How do you grip a surface on which many residues have almost no side chain? The site on this target, a DUF697 domain-containing protein from Sphingomonas, is mostly helical and mixes glycines and alanines with larger greasy residues, arginines and lysine. A binder has to cover shallow, nonpolar ground while accommodating positive charge.

Target sequence: MHIKDQQQLARVRAECRRLVTKRSLFSAATGALPGGIAGAASDIVNLRSLLPAVNKKFGLDPTQVDELDEQMKEQVAVTVARIGSGFIGKLITEGMIATVLKQVGVRLATKTAASYVPVIGSGVAAGLSFGMMKLIGNKHVEDCYDVVGEMLAAQASPTAPSGAA

Starting design, a 79-residue minibinder: NKAEKFFIAAFKLFIKFFISLEEEKKSGNFKEEPAKKKADYYISLAKKVVDDDDDDDVKDEVSSWKLFFKLFIKIMKKQ

Every structure and binding outcome here came from computation, with nothing measured. The binder met the target with its first and third helices. Each variant carried replacements in the binder and was compared with the incumbent, the best design up to that point.

## Variant 1: F14A

F14A cut back a ring on helix 1 that lay against the target's Gly127. The replacement was worth a look, because it impaired predicted binding. Ala14 made no lasting contact, and the binder's Phe18 lost the target's Ile120. Glycine offers no side chain to meet halfway, so the binder probably had to supply the reach. The starting design remained the incumbent.

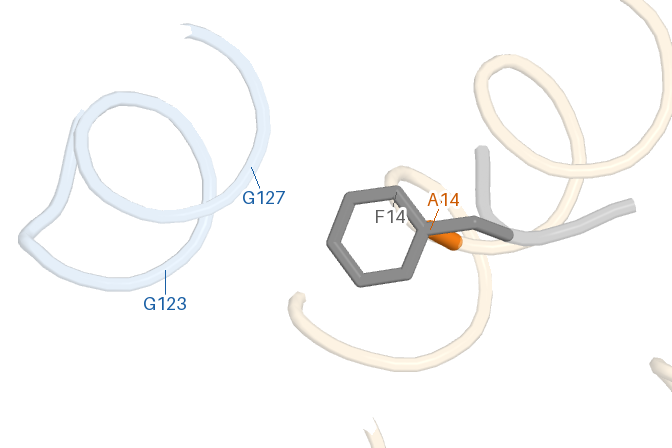
F14A beside Gly123 and Gly127, with the old side chain in gray, the new one in orange and target residues in blue. Each close-up shows one of several predicted models, with close polar atoms joined by dashes; the text counts only contacts that most of the models share.

## Variant 2: D57R/S64V

D57R/S64V changed two polar residues on helix 3. Asp57 had formed a salt bridge with the target's Arg13, while Ser64 touched its Thr21 and hydrogen-bonded to its Lys134. The model said the pair greatly weakened the interface, and it could not place the binder reliably. Charge reversal opposite an arginine and loss of a hydroxyl were both plausible causes.

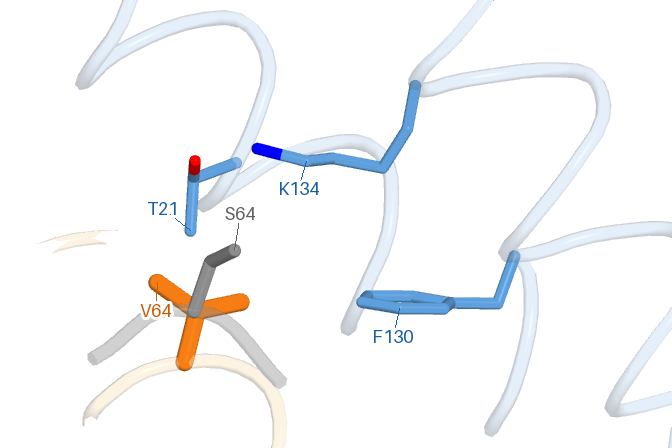
S64V with the target's Thr21, Phe130 and Lys134.

## Variant 3: F11P/F68Y

F11P/F68Y altered a ring on each helix. Phe11 had rested against the target's Leu108, Thr112, Gly127 and Leu128, and Phe68 against its Leu25, Ala28, Ala126, Gly127 and Phe130. With these swapped in, the design ended up a much weaker predicted binder. Tyr68 hydrogen-bonded to the target backbone, but the binder shifted, moving Pro11 to the target's Lys134 and Leu135 and breaking contacts at Phe14 and Phe18. Proline may have distorted helix 1, though the tyrosine could also have contributed.

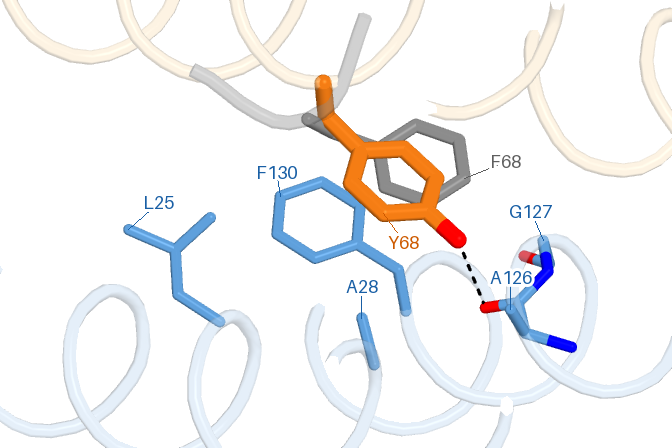
F68Y among the target's Leu25, Ala28, Ala126, Gly127 and Phe130.

## Variant 4: F11Y/F68Y

F11Y/F68Y added a hydroxyl to each of those rings, which flanked the target's Gly127. What happened to predicted binding was that it fell sharply. Both tyrosines kept most or all of the old contacts and found target backbone partners, Tyr11 at Val124 and Tyr68 at Gly123 and Gly127. However, the binder's Phe14 lost its contact, and its Asp57 approached the target's like-charged Glu142. The new hydrogen bonds perhaps failed to repay the cost of burying hydroxyls.

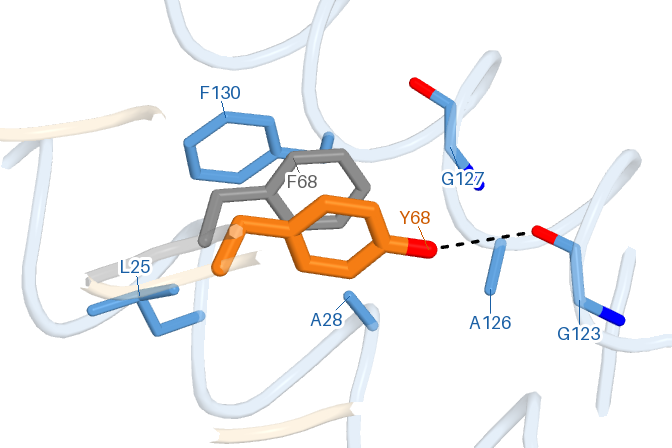
F68Y with the target's Leu25, Ala28, Gly123, Ala126, Gly127 and Phe130.

## Variant 5: F11T/I75Q

F11T/I75Q put polar residues in place of Phe11, which reached from the target's Leu108 to its Leu128, and Ile75, which sat on its Ala32. Under this variant, the modelled interaction was strongly disfavoured. Thr11 held the target's Leu108 and Thr112 but lost Gly127 and Leu128, and Gln75 merely grazed its Leu33. Reduced nonpolar coverage at either position could explain the result.

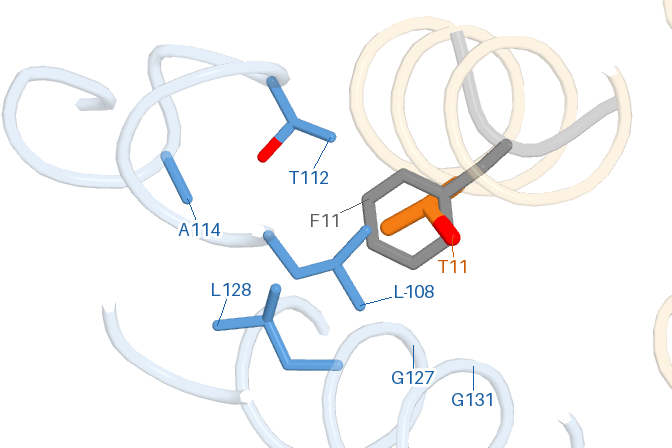
F11T with the target's Leu108, Thr112, Gly127 and Leu128.

## Variant 6: E22M/F68K

E22M/F68K replaced Glu22, which leaned on the target's Ile120, and Phe68, which lay between its Leu25 and Phe130. Once the binder underwent these changes, its complex was predicted to form far less readily. No dependable binding arrangement emerged. A charged lysine in a greasy patch was the likelier culprit, although the methionine was never tested alone.

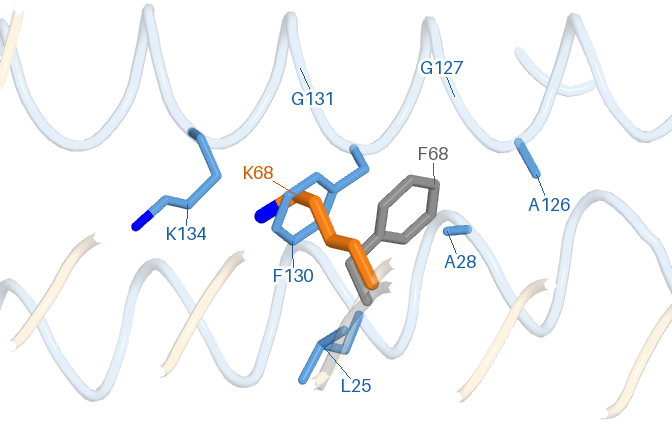
F68K near the target's Leu25, Ala28 and Phe130, with the variant overlaid on the earlier design's pose.

## Variant 7: F68A

F68A removed only the ring that spanned the target's Leu25, Ala28, Ala126, Gly127 and Phe130. It was worth a look, because it severely impaired computed binding. Of those partners, Ala68 retained just Phe130. This isolated the importance of Phe68, whose broad face apparently tied together two stretches of target helix that a methyl group could not bridge.

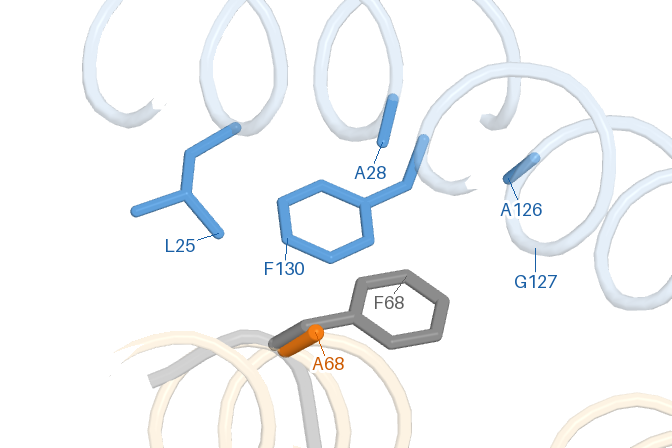
F68A among the target's Leu25, Ala28, Ala126, Gly127 and Phe130.

## Variant 8: F18Y

F18Y added a hydroxyl to the helix 1 ring touching the target's Ile120 and Gly123. The model said it strengthened the interface. Tyr18 kept the target's Gly123 and traded Ile120 for Val119 and Val124, while the binder's Glu4 gained a salt bridge to the target's Arg107. That bridge had also appeared with F14A, so a better-seated ring seemed the more likely explanation. This variant became the incumbent.

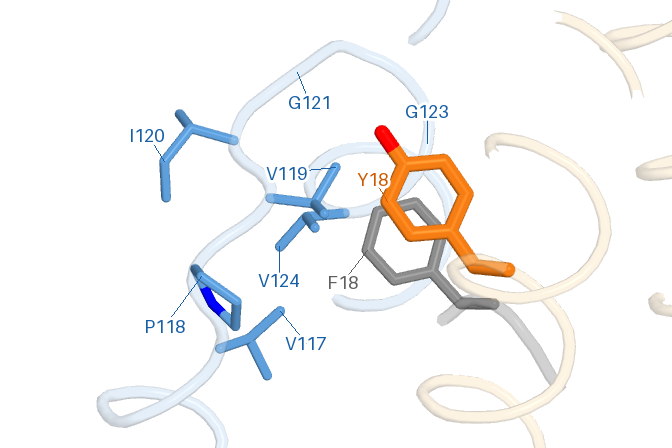
F18Y with the target's Val119, Ile120, Gly123 and Val124.

## Variant 9: L71Y

L71Y enlarged a helix 3 residue that nestled against the target's Leu25 and Ala29. With tyrosine swapped in, the design ended up a weaker binder in the prediction. Tyr71 kept Ala29 but lost Leu25, even as the binder's Phe72 picked up the target's Ala126. A rigid ring probably fitted this spot less well than a branched leucine.

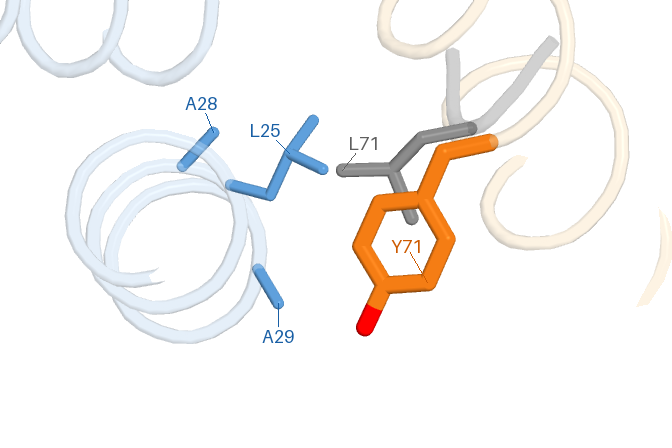
L71Y beside the target's Leu25, Ala28 and Ala29.

## Variant 10: F14E/I19T

F14E/I19T made helix 1 more polar where Phe14 met the target's Gly127 and Ile19 met its Val117. Predicted binding went down. Glu14 still reached Gly127, but Thr19 had no stable partner, and the binder's Phe7 and Gln79 lost the target's Lys134 and Ser122, respectively. An unpaired carboxylate over glycine may have been costly, as may the loss of the isoleucine.

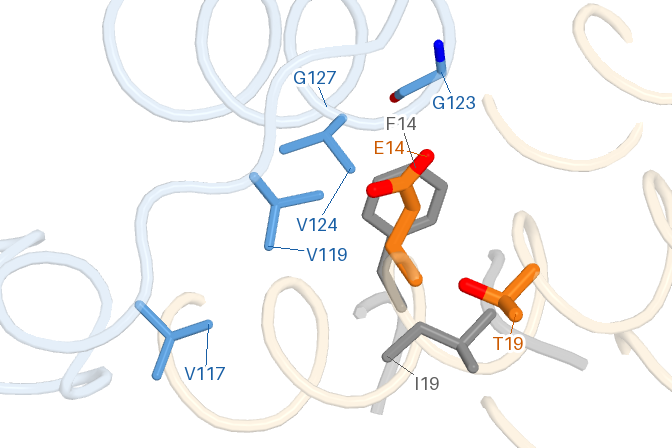
F14E/I19T with the target's Val117, Val119, Gly123, Val124 and Gly127.

## Variant 11: I75Y

I75Y introduced a ring late in helix 3, where isoleucine touched the target's Ala32. Under this variant, the computed interaction was heavily disfavoured. Tyr75 stayed on Ala32 and hydrogen-bonded to the target's Ser122, which the binder's Gln79 gave up. So modest an exchange did not explain so large a drop, though the added bulk may have been awkward.

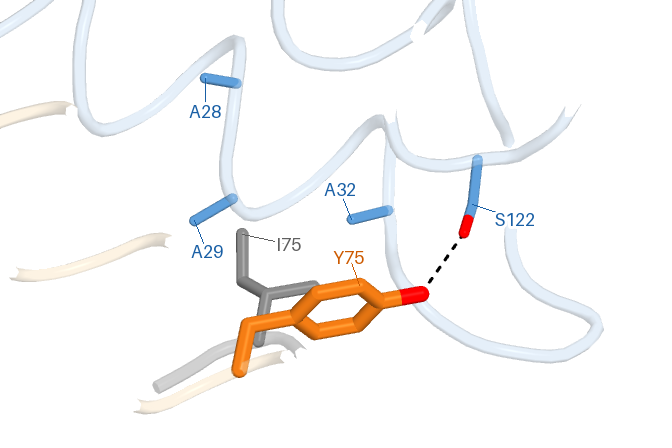
I75Y with the target's Ala28, Ala29, Ala32 and Ser122.

## Variant 12: F11M/F72I

F11M/F72I exchanged two rings for nonaromatic, greasy side chains. Phe11 had covered the target's Leu108, Thr112, Gly127 and Leu128, and Phe72 had touched its Gly123. With these changes, the complex was expected to form more readily. Met11 kept all but Leu108, while Ile72 only brushed the target's Ala126. The binder's Ile15 gained the target's Ala114, and Tyr18 hydrogen-bonded to the backbone of Gly123, although the Glu4 bridge to the target's Arg107 was lost. Slimmer side chains may have let the helices settle better. Both replacements entered the incumbent, with their separate contributions unknown.

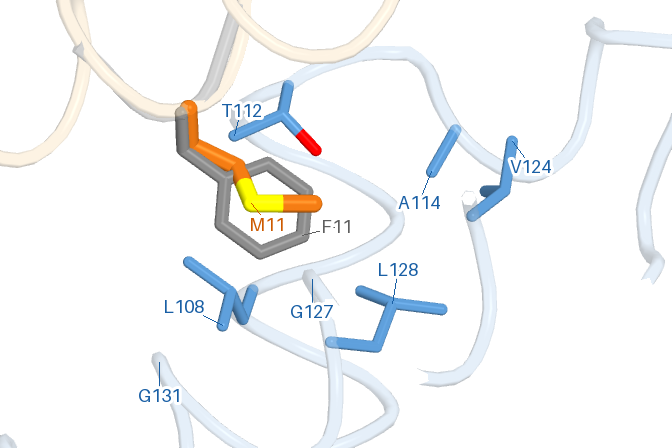
F11M with the target's Leu108, Thr112, Gly127 and Leu128.

## Variant 13: K12N

K12N shortened and neutralised a helix 1 residue lying against the target's Thr112. It was worth a look, because it impaired modelled binding. Asn12 kept that contact and hydrogen-bonded to the backbone of the target's Ala113. Elsewhere, the binder's Glu4 lost a salt bridge to the target's Lys111, and Phe7 lost its contact with Lys134. The local gain perhaps came at the expense of how the helix sat.

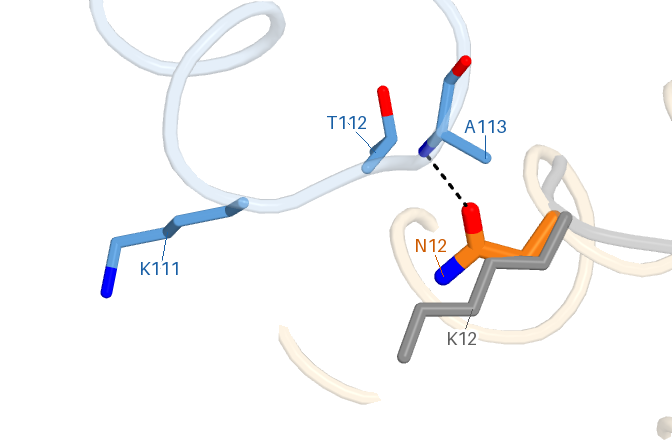
K12N beside the target's Lys111, Thr112 and Ala113.

## Variant 14: F68D/I75R

F68D/I75R placed charges at Phe68, in the patch between the target's Leu25 and Phe130, and Ile75, which by then only skimmed its Ala29. The model said the interface was greatly weakened. The binder adopted a different pose, with Asp68 bridging to the target's Arg17 and Lys134 and Arg75 uncomfortably near the target's Arg18. Salt bridges in a new location apparently could not replace the original nonpolar fit.

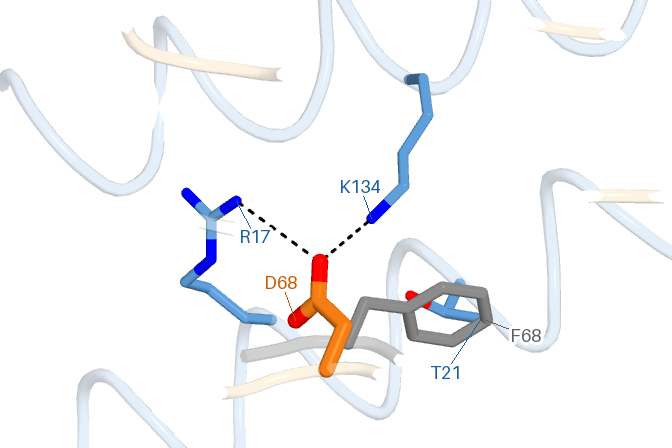
F68D with the target's Arg17, Thr21 and Lys134, with the old binder overlaid on the new pose.

## Variant 15: I8L/E61L

I8L/E61L changed Ile8, which touched the target's Lys111 and Thr112, and Glu61, which formed salt bridges with its Arg17 and Lys134 and a hydrogen bond with its Asn138. Swapping in both leucines left a weaker predicted binder. Leu8 kept only Lys111, and Leu61 made glancing contact with Lys134 and Asn138. The binder's Asp57 picked up Arg17, but losing the glutamate's polar network was a plausible main cost.

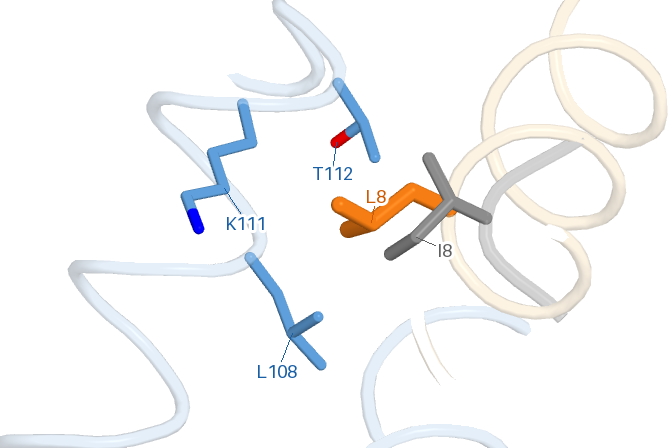
I8L with the target's Leu108, Lys111 and Thr112.

## Variant 16: E61A/I72V

E61A/I72V trimmed the same glutamate, partner to the target's Arg17, Lys134 and Asn138, along with Ile72, which lightly touched its Ala126. What happened to computed binding was that it declined. Neither new residue held a contact. The binder's Asp57 and Asp60 took over Arg17 and Lys134, respectively, but Asp57 also neared the target's Glu142. Together with the previous variant, this suggested that neighbouring acids were imperfect substitutes for Glu61, although neither variant isolated it.

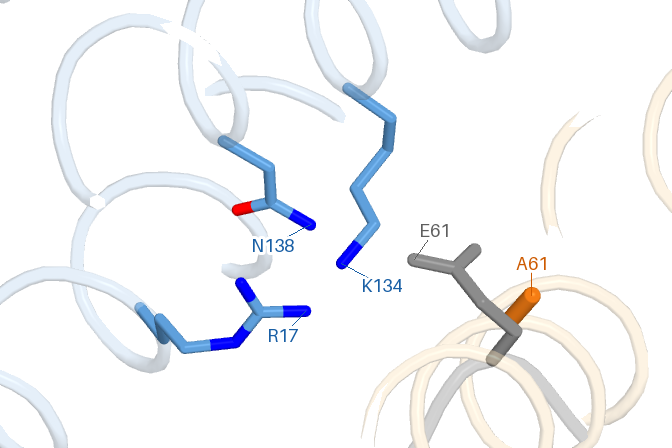
E61A with the target's Arg17, Lys134 and Asn138.

## Variant 17: S64T/F68Y

S64T/F68Y added a methyl to Ser64, which touched the target's Thr21 and hydrogen-bonded to its Lys134, and a hydroxyl to Phe68, beside its Phe130. Under this variant, the predicted interaction was strongly disfavoured, and the binder's placement became uncertain. Every variant containing Tyr68 had fared much worse, but so had the other Ser64 replacement. Either position might have had little room for extra atoms.

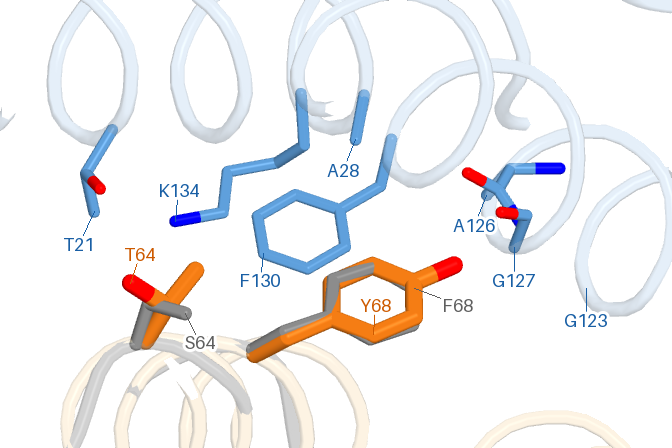
S64T/F68Y near the target's Thr21, Ala28, Phe130 and Lys134, with the variant overlaid on the earlier design's pose.

## Variant 18: F14Y/W65V

F14Y/W65V changed Phe14, which lay across the target's Gly123 and Gly127, and Trp65, which touched its Phe130. After these replacements, the complex was predicted to form more readily. Tyr14 kept both glycines and hydrogen-bonded to the backbone of Gly123. Val65 made no persistent contact, but the binder's Phe7 now reached Phe130, and Glu4 moved from the target's Lys111 to Arg107 and Leu135. A ring with a satisfied hydroxyl, room freed by the tryptophan, or both could have helped. The pair was carried forward.

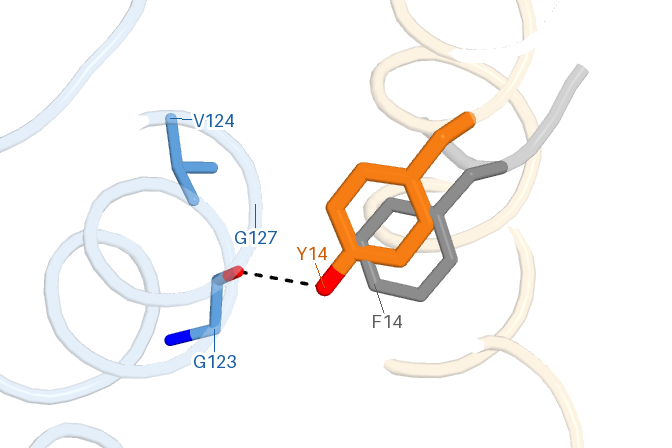
F14Y with the target's Gly123, Val124 and Gly127.

## What the target wants

The best design combined F11M, F14Y, F18Y, W65V and F72I. Its predicted binding was far better than the starting design's, and its interface was modelled with confidence.

Final sequence: NKAEKFFIAAMKLYIKFYISLEEEKKSGNFKEEPAKKKADYYISLAKKVVDDDDDDDVKDEVSSVKLFFKLIIKIMKKQ

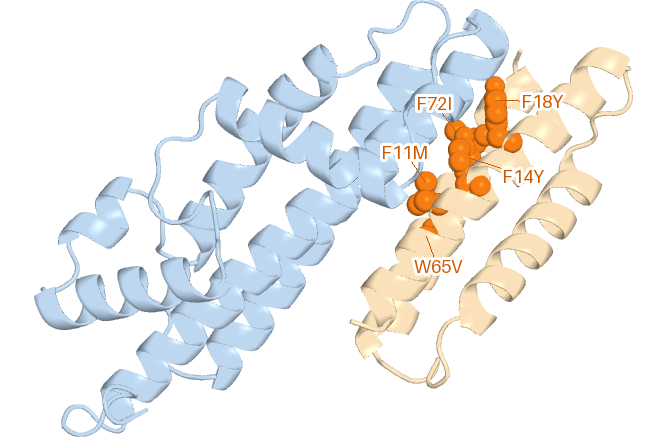
The final complex, with the target in pale blue, the binder in pale orange and side chains that differ from the start as orange spheres.

On helix 3, the predictions favoured phenylalanine at binder position 68, spanning the target's Leu25, Ala28, Ala126, Gly127 and Phe130. The binder's Leu67, Leu71 and Ile75 extended that nonpolar strip, and branched aliphatic residues did better than tyrosine at 71 and 75. Positions 65 and 72 did not need rings in the combinations tried.

On helix 1, they favoured rings at 14 and 18 over the target's glycine-rich stretch, with tyrosine at both in the best design. Greasy Phe7 and Met11 covered the surface around the target's Phe130. Around this core, the binder's Glu4 paired with the target's Arg107, Asp57 with Arg13, and Glu61 with Arg17 and Lys134, while the small Ser64 hydrogen-bonded to Lys134. The case for keeping Asp57, Glu61 and Ser64 rested on paired replacements.

The predictions argued against shrinking, charging or hydroxylating Phe68, putting proline in helix 1, and placing charges on nonpolar ground. Nor did they reliably reward an extra hydrogen bond, which appeared in weaker and stronger variants alike. They favoured a close nonpolar fit, with polar groups added only where that fit survived.